Designing a minibinder against a Clostridium DUF5659 protein

The target was a DUF5659 domain-containing protein from Clostridium.

Target sequence: MILKEHISILSKNKITWLRINGIKEVDKKIIHKKDKNFVAYIYTATKELKDVLLEYKYNGNLQDFIRSFKEVNFEMSSYLIDKRERNI

Starting binder: SEEEKLKKYKKAVEKAAKIMRKLLEKKLPPSPYNKKQIEIYTQFFKNQLLNAASGNNEDGGGGAAAMLGMDLDQLAKIAAKLVVKFIKKLQ

The predicted pose of the binder on its target:
């Protein structure tokens, strides 16, 4: 009997990357922590999975986009919060 | 209701993602590489906006109600400019 190793991924960005690269989850599980529900995507830990995740890690332009856009989003939302406080 | 605001926000995110895609298709030469890059960055644009409205799985934002106050079309234009900059940096 051959048992296959599985890994759980909660990162929506990693899940999206895997999906775009044609790697499909084999299961989903709900994880309950501190009154919150998270969905873990379960994958078979193949060489292909590991190689694609490594490619994600070293995609510098994508990582720069994620960081830069998060910064812009934070700045805009902070500006809106500041404007509401000044208007009462 | 909170559910109605989230549904409205998700529709606005899809609209903004279409704007971003059209801008990228206009600014980038058509190629298999650029088509793949447009899909990648458009999907990540949507993920970032959806994550900002959710407090469950990643960094919390101000929720759907707060995010509905943002100009998502402007964000799509900014995101498209960033993507063009990063792709041209490789060339």
């Amino acid at each position: 009997m051959i048992l296959k190793e599985h890994i759980s991924i909660l990162s929506k960005n990693k899940i999206t990357w895997l999906r775009i690269n044609g790697i499909k989850e084999v299961d989903k599980k709900i994880i309950h922590k501190k009154d919150k529900n998270f969905v873990a995507y379960i994958y078979t830990a193949t060489k292909e999975l590991k190689d694609v995740l490594l490619e994600y890690k070293y995609n510098g332009n994508l990582q720069d986009f994620i960081r830069s856009f998060k910064e812009v989003n934070f700045e805009m939302s902070s500006y809106l919060i500041d404007k509401r406080e000044r208007n009462i | 209701s909170e559910e109605e605001k989230l549904k409205k926000y998700k529709k606005a995110v899809e609209k903004a993602a279409k704007i971003m895609r059209k801008l990228l298709e206009k600014k980038l030469p058509p190629s298999p590489y650029n088509k793949k890059q447009i899909e990648i960055y458009t999907q990540f644009f949507k993920n970032q906006l959806l994550n900002a409205a959710s407090g469950n799985n990643e960094d919390g934002g101000g929720g759907a109600a707060a995010m509905l106050g943002m100009d998502l079309d402007q964000l799509a234009k900014i995101a498209a400019k960033l993507v063009v900059k990063f792709i041209k940096k490789l060339q």

Every structure and outcome described here is a computational prediction, and none is a laboratory measurement.

Round 1 changed binder Leu49, which lay against target Phe69 from the second helix, to Met. The variant ranked level with the starting design, which remained the incumbent. Methionine kept the contact, suggesting that either nonpolar chain can cover this ring.

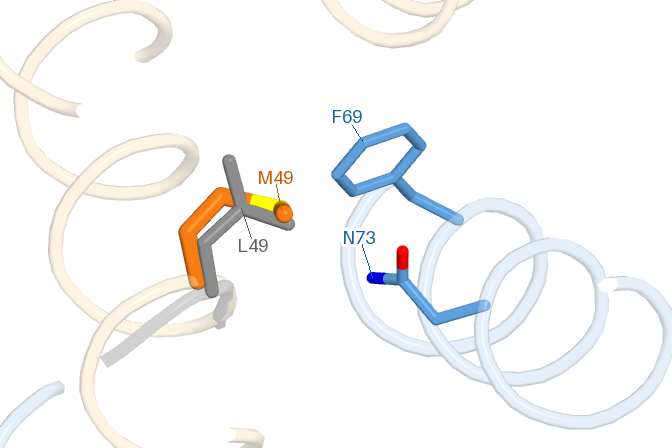
Leu49 to Met near target Phe69 and Asn73, with the old side chain gray, the new one orange and target residues blue. Only one of the repeated predictions is pictured each time, with dashes for its possible hydrogen bonds; the text goes by what most predictions agree on, which may be fewer bonds.

Round 2 mutated Gln48 to Trp. The glutamine had hydrogen-bonded to the backbone of target Ile66 and touched Phe69. The variant was predicted to bind worse and was dropped. It could not be placed reliably on the target, perhaps because the indole was too bulky for the site.

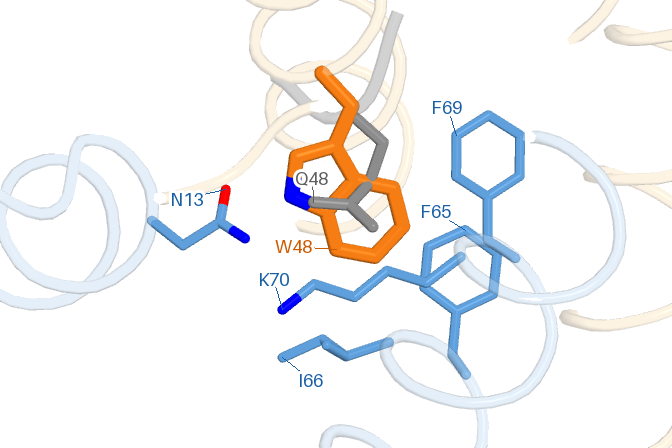
Gln48 to Trp among target Asn13, Ile66, Phe69 and Lys70.

In round 3, Ala66, a loop residue that grazed target Arg84, became Gln. The modelled interface was about as good as before, and the incumbent stayed. Glutamine only brushed target Ser77 and Ile81, so the position probably contributed little.

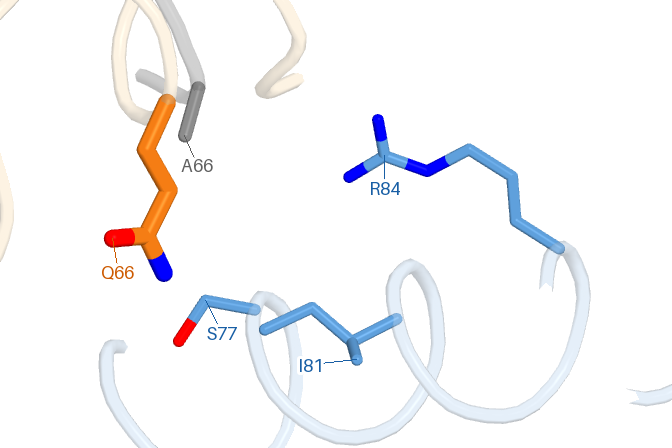
Ala66 to Gln beside target Ser77, Ile81 and Arg84.

Round 4 combined Phe44 to Tyr, Asn47 to Gln and Phe86 to Gln. Phe44 had nestled among target Asn13, Thr16, Trp17, Tyr56, Leu62 and Ile66, while Asn47 hydrogen-bonded to Thr16. Phe86, in the third helix, had rested on target Asn61, Asp64 and Phe65. The combination scored below the incumbent and was discarded. Its placement was uncertain. Adding polar groups at two packing sites may have been costly, but no mutation could be blamed individually.

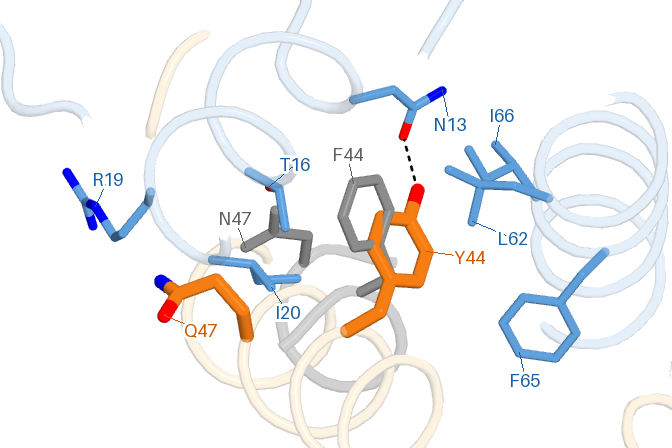
Phe44 to Tyr and Asn47 to Gln near target Asn13, Thr16, Leu62 and Ile66.

Round 5 made Phe44 to Val, Asn47 to Tyr and Leu49 to Val, altering the residues that met the target's Leu62 region, Thr16 and Phe69, respectively. This set was predicted to destabilize the complex and was rejected. No dependable binding geometry emerged. Valine favors helices poorly, and tyrosine might not fit where asparagine had, but these explanations were not separated.

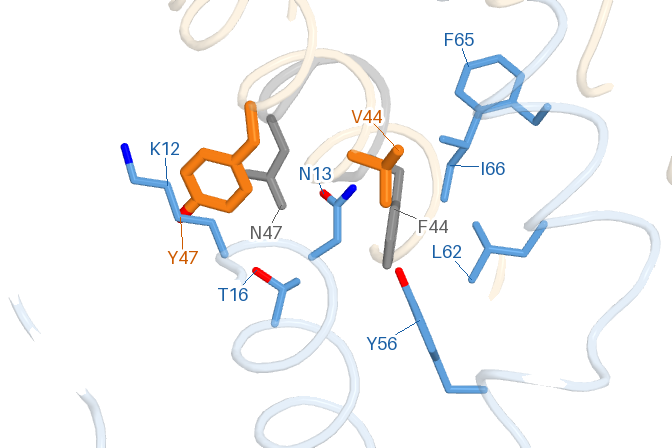
Phe44 to Val and Asn47 to Tyr near target Lys12, Thr16, Leu62 and Ile66.

Round 6 changed Asn56, a loop residue in slight contact with target Lys36, to Arg. The ranking hardly moved, so the incumbent stood. Arginine found no lasting partner, which probably left its charge with little to contribute.

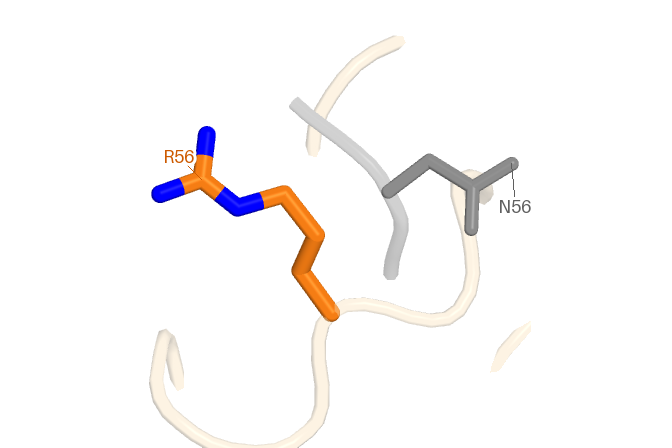
Asn56 to Arg, with the old binder laid onto the new pose and no target residue close enough to draw.

Round 7 introduced Tyr41 to Gln, Gln48 to Asn and Asp59 to Asn. Tyr41 had covered target Leu62 and Phe65 and hydrogen-bonded to the Leu62 backbone, Gln48 had reached the Ile66 backbone, and Asp59 had formed a salt bridge with Lys70. The variant was predicted to bind far worse and was abandoned. Its position on the target was unresolved. Removing a ring, shortening a hydrogen-bonding side chain and neutralizing a charge could each have contributed.

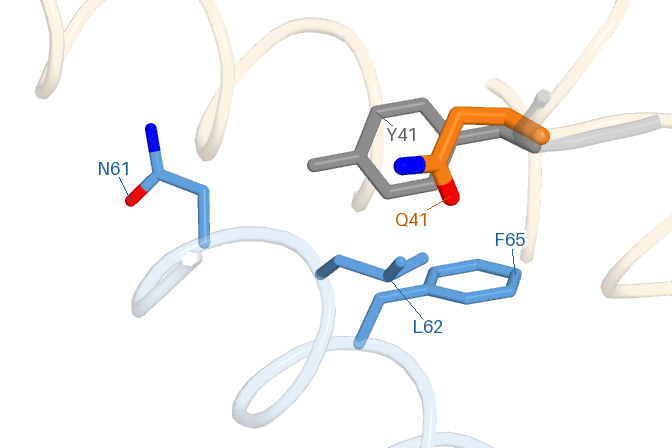
Tyr41 to Gln beside target Asn61, Leu62 and Phe65, with the variant laid onto the earlier pose.

In round 8, Met67, a loop residue with no persistent target contact, became Glu. The modelled interface improved, and this design became the incumbent. Glutamate made no lasting contact either, but neighboring binder Leu68 now lay against target Leu80 and Ile81. A side chain that prefers water may have helped the loop turn its leucine toward the target.

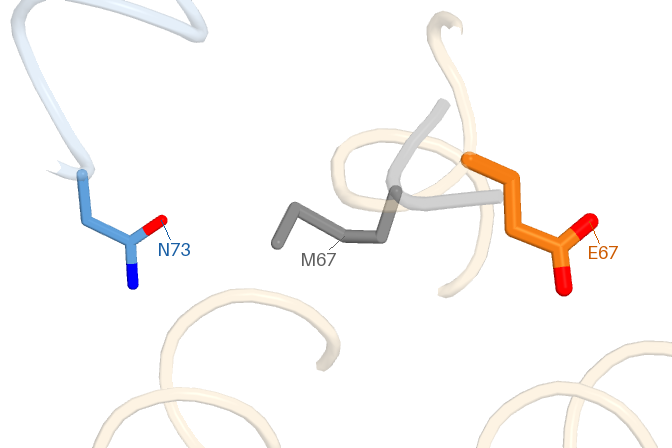
Met67 to Glu near target Asn73.

Round 9 tried Phe45 to Leu, Leu68 to Ile and Gly69 to Ala. Phe45 had touched target Phe69, Leu68 had covered Leu80 and Ile81, and Gly69 had no regular partner. The trio ranked far lower and was not kept. With no trustworthy pose, lost aromatic packing and a more constrained loop were only possible causes.

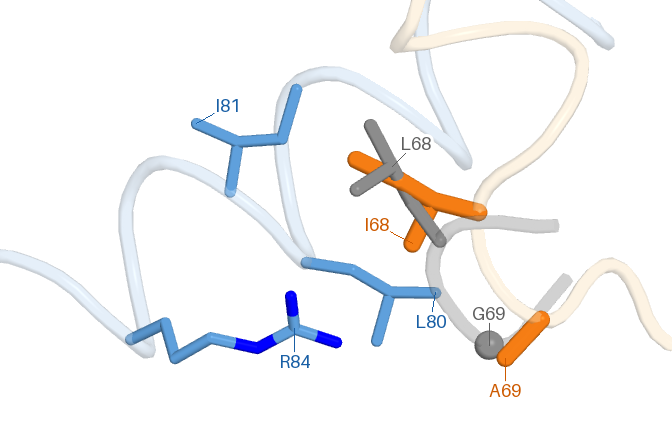
Leu68 to Ile and Gly69 to Ala near target Leu80, Ile81 and Arg84.

Round 10 made Tyr41 to His, Asp59 to Pro and Phe86 to Leu. Tyr41 and Phe86 had both met target Phe65, while Asp59 by then only skimmed target Lys12 and Lys36. The variant scored far below the incumbent and was set aside. Its docking was again uncertain. Both sets that replaced Tyr41 and Asp59 had fared badly, hinting that at least one of these residues mattered.

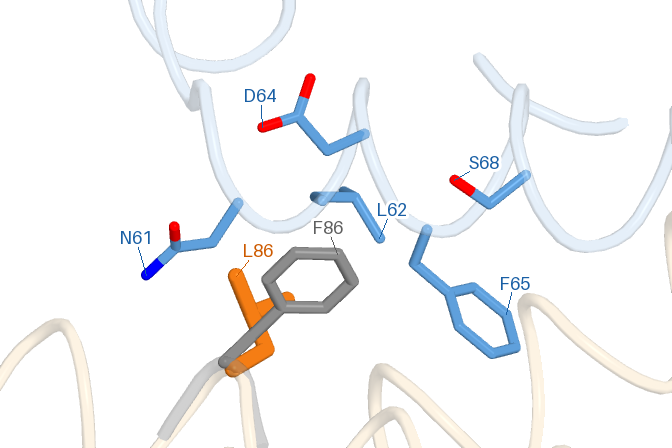
Phe86 to Leu near target Asn61, Asp64, Phe65 and Ser68, with the variant laid onto the earlier pose.

Round 11 brought Gln48 to Glu, Ser54 to Glu and Leu90 to Ser. The old residues had, respectively, leaned on target Phe69, grazed Lys12 and touched Asn61. Together the mutations were predicted to stabilize the complex, and all were carried forward. Glu48 retained Phe69, reached Lys70 and hydrogen-bonded to Asn13. Glu54 formed a salt bridge with target Lys12 and a backbone hydrogen bond to target Lys36, while Ser90 hydrogen-bonded to Asn61. Acids plausibly suited this lysine-rich surface, although the credit belonged to the whole set.

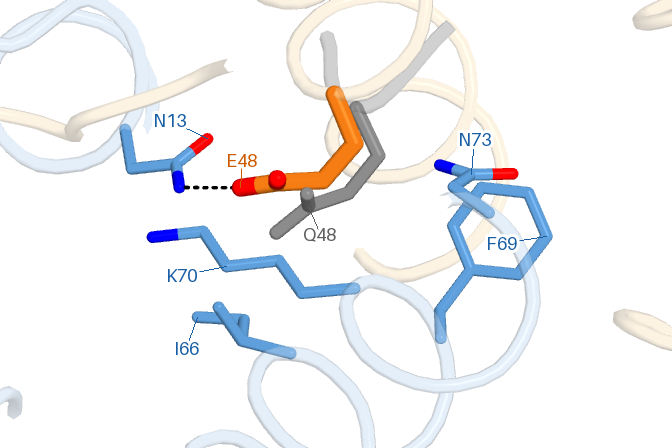
Gln48 to Glu among target Asn13, Ile66, Phe69 and Lys70.

Round 12 changed binder Gly61, a loop residue lacking any stable target contact, to Val. The modelled interface deteriorated sharply, and the glycine stayed. Valine reached target Phe74, but binder Glu58 lost its contact with Leu10 and Asp59 its hydrogen bond to Ser11. The loop probably needed a backbone shape that glycine adopts more easily.

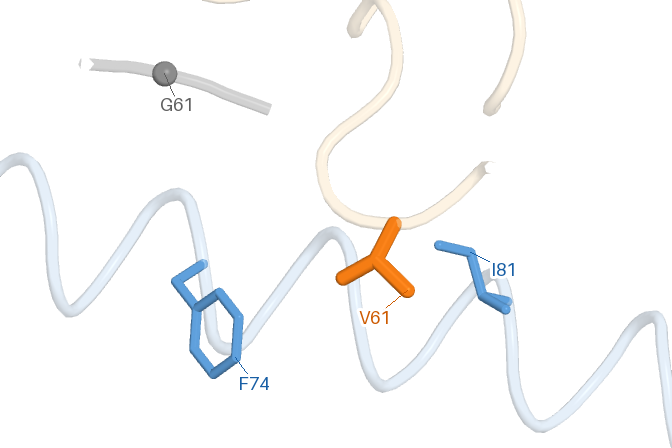
Gly61 to Val near target Phe74 and Ile81, with the old binder laid onto the new pose.

In round 13, Glu58, which lay against target Leu10 and Ser11, became Tyr. This variant ranked higher and took over as the incumbent. Tyrosine packed against target Leu10 and Phe38 and hydrogen-bonded to Lys33, while binder Gly61 gained a backbone hydrogen bond to Lys70. A ring with a polar tip appeared to suit this nonpolar patch edged by a lysine.

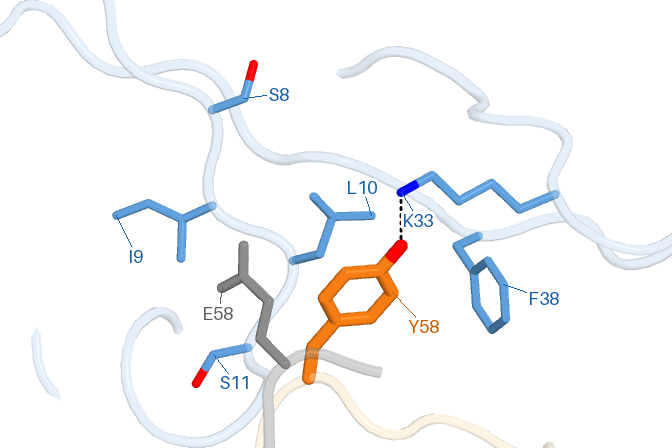
Glu58 to Tyr among target Leu10, Ser11, Lys33 and Phe38.

Round 14 mutated Asn57, which had no consistent target partner, to Gln. The variant was predicted to bind much worse and was rejected. Glutamine just reached target Phe38, while binder Asn56 lost its contact with that ring and Asn47 and Asn51 no longer packed against Lys12. Asparagine may have supported the loop's shape.

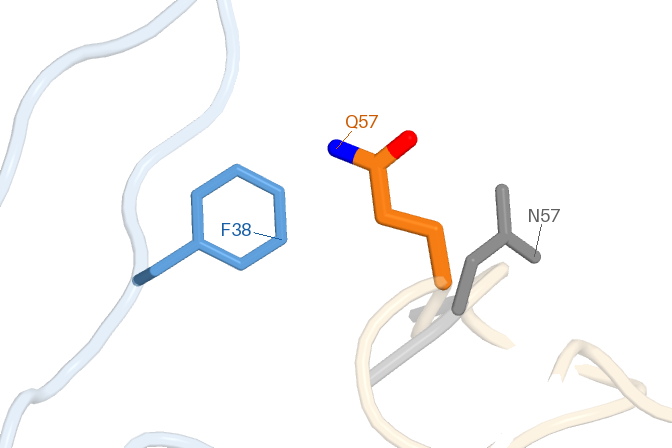
Asn57 to Gln beside target Phe38.

Round 15 combined Lys36 to Arg, Asn57 to Gln and Phe86 to Ala. Binder Lys36 had touched target Ile20, Asn57 had no partner, and Phe86 had spanned Asn61, Asp64, Phe65 and Ser68. The set scored below the incumbent and was dropped. Arg36 hydrogen-bonded to target Asn21, and Ala86 kept only Asn61. Binder Asn51 and Asn56 lost the same contacts as in round 14, so Gln57 could have explained the decline.

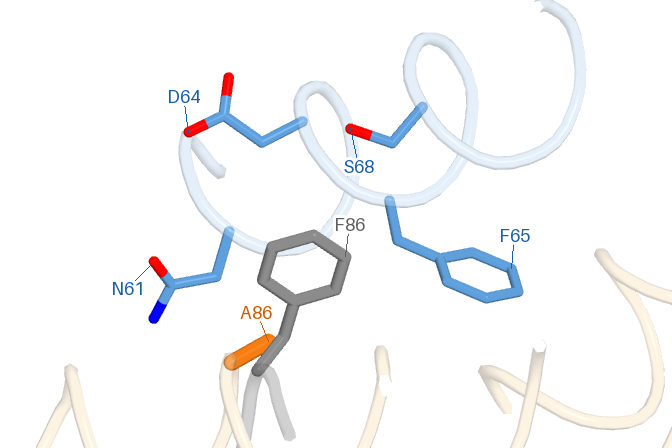
Phe86 to Ala near target Asn61, Asp64, Phe65 and Ser68.

Round 16 joined Phe44 to Ala with Asn57 to Gln and Phe86 to Ala. Phe44 had been surrounded by target Asn13, Thr16, Tyr56, Leu62 and Ile66, and the other two sat as before. The modelled interface deteriorated, leaving the incumbent in place. Ala44 touched only target Phe65 and Ile66, and binder Glu48 lost its salt bridge to Lys70. Gln57 was again a suspect, since the same Asn51 and Asn56 contacts disappeared.

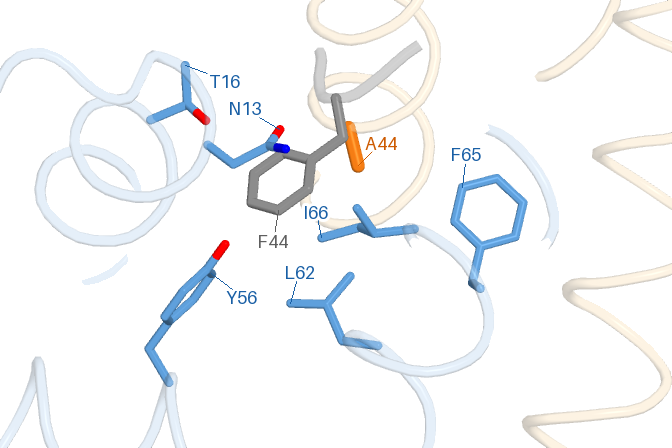
Phe44 to Ala among target Asn13, Thr16, Tyr56, Leu62, Phe65 and Ile66.

Round 17 made Lys27 to Glu, Phe44 to Ala and Phe86 to Ala. Lys27, in the first helix, had no sustained target contact, whereas both phenylalanines packed broadly as just described. The variant ranked about level with the incumbent, which was retained. Glu27 found no partner, Ala44 touched only target Phe65, and Ala86 only Asn61. The contacts did not explain why losing so much packing cost so little, but the result pointed further toward Gln57 as the liability in the previous two rounds.

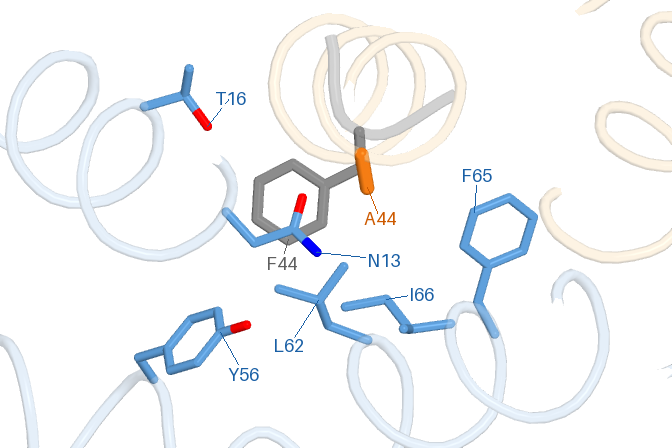
Phe44 to Ala, accompanied by Lys27 to Glu and Phe86 to Ala, near target Thr16, Leu62, Phe65 and Ile66.

The best design was the one from round 13, carrying Gln48 to Glu, Ser54 to Glu, Glu58 to Tyr, Met67 to Glu and Leu90 to Ser. It was predicted to bind far better than the starting design, with a confidently modelled interface.

Final binder: SEEEKLKKYKKAVEKAAKIMRKLLEKKLPPSPYNKKQIEIYTQFFKNELLNAAEGNNYDGGGGAAAELGMDLDQLAKIAAKLVVKFIKKSQ

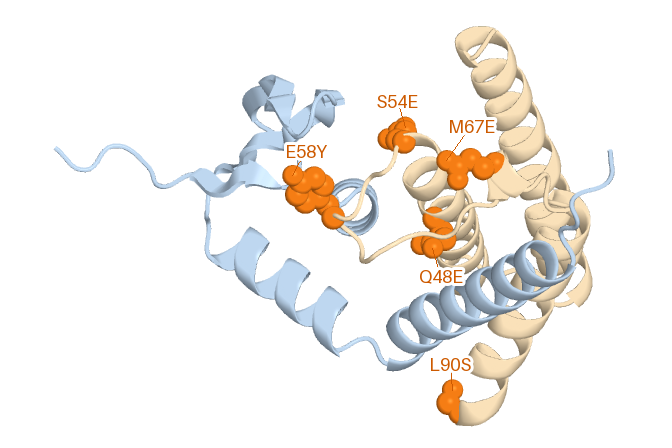
The final complex, with the target pale blue, the binder pale orange and side chains that differ from the start as orange spheres.

The predictions favored a binder that covered target Leu62, Phe65 and Phe69 with nonpolar groups, supplied by Ile40, Tyr41, Phe45, Leu75, Ala79, Leu82 and Val83, while Leu68 and Met70 covered the surface around target Leu80 and Ile81. Phe44 and Phe86 packed widely but gave way to alanine with little change in one combination. Around this core, the favored design placed acids at binder positions 48 and 54 facing target Lys70 and Lys12, hydrogen-bonding side chains at 47 and 59, a tyrosine at 58 against target Leu10, Lys33 and Phe38, and a glutamate at 67. The predictions argued against tryptophan at 48, against replacing Tyr41 and Asp59 together, and especially against enlarging Asn57 or Gly61, loop residues that mattered even without a side-chain contact to the target.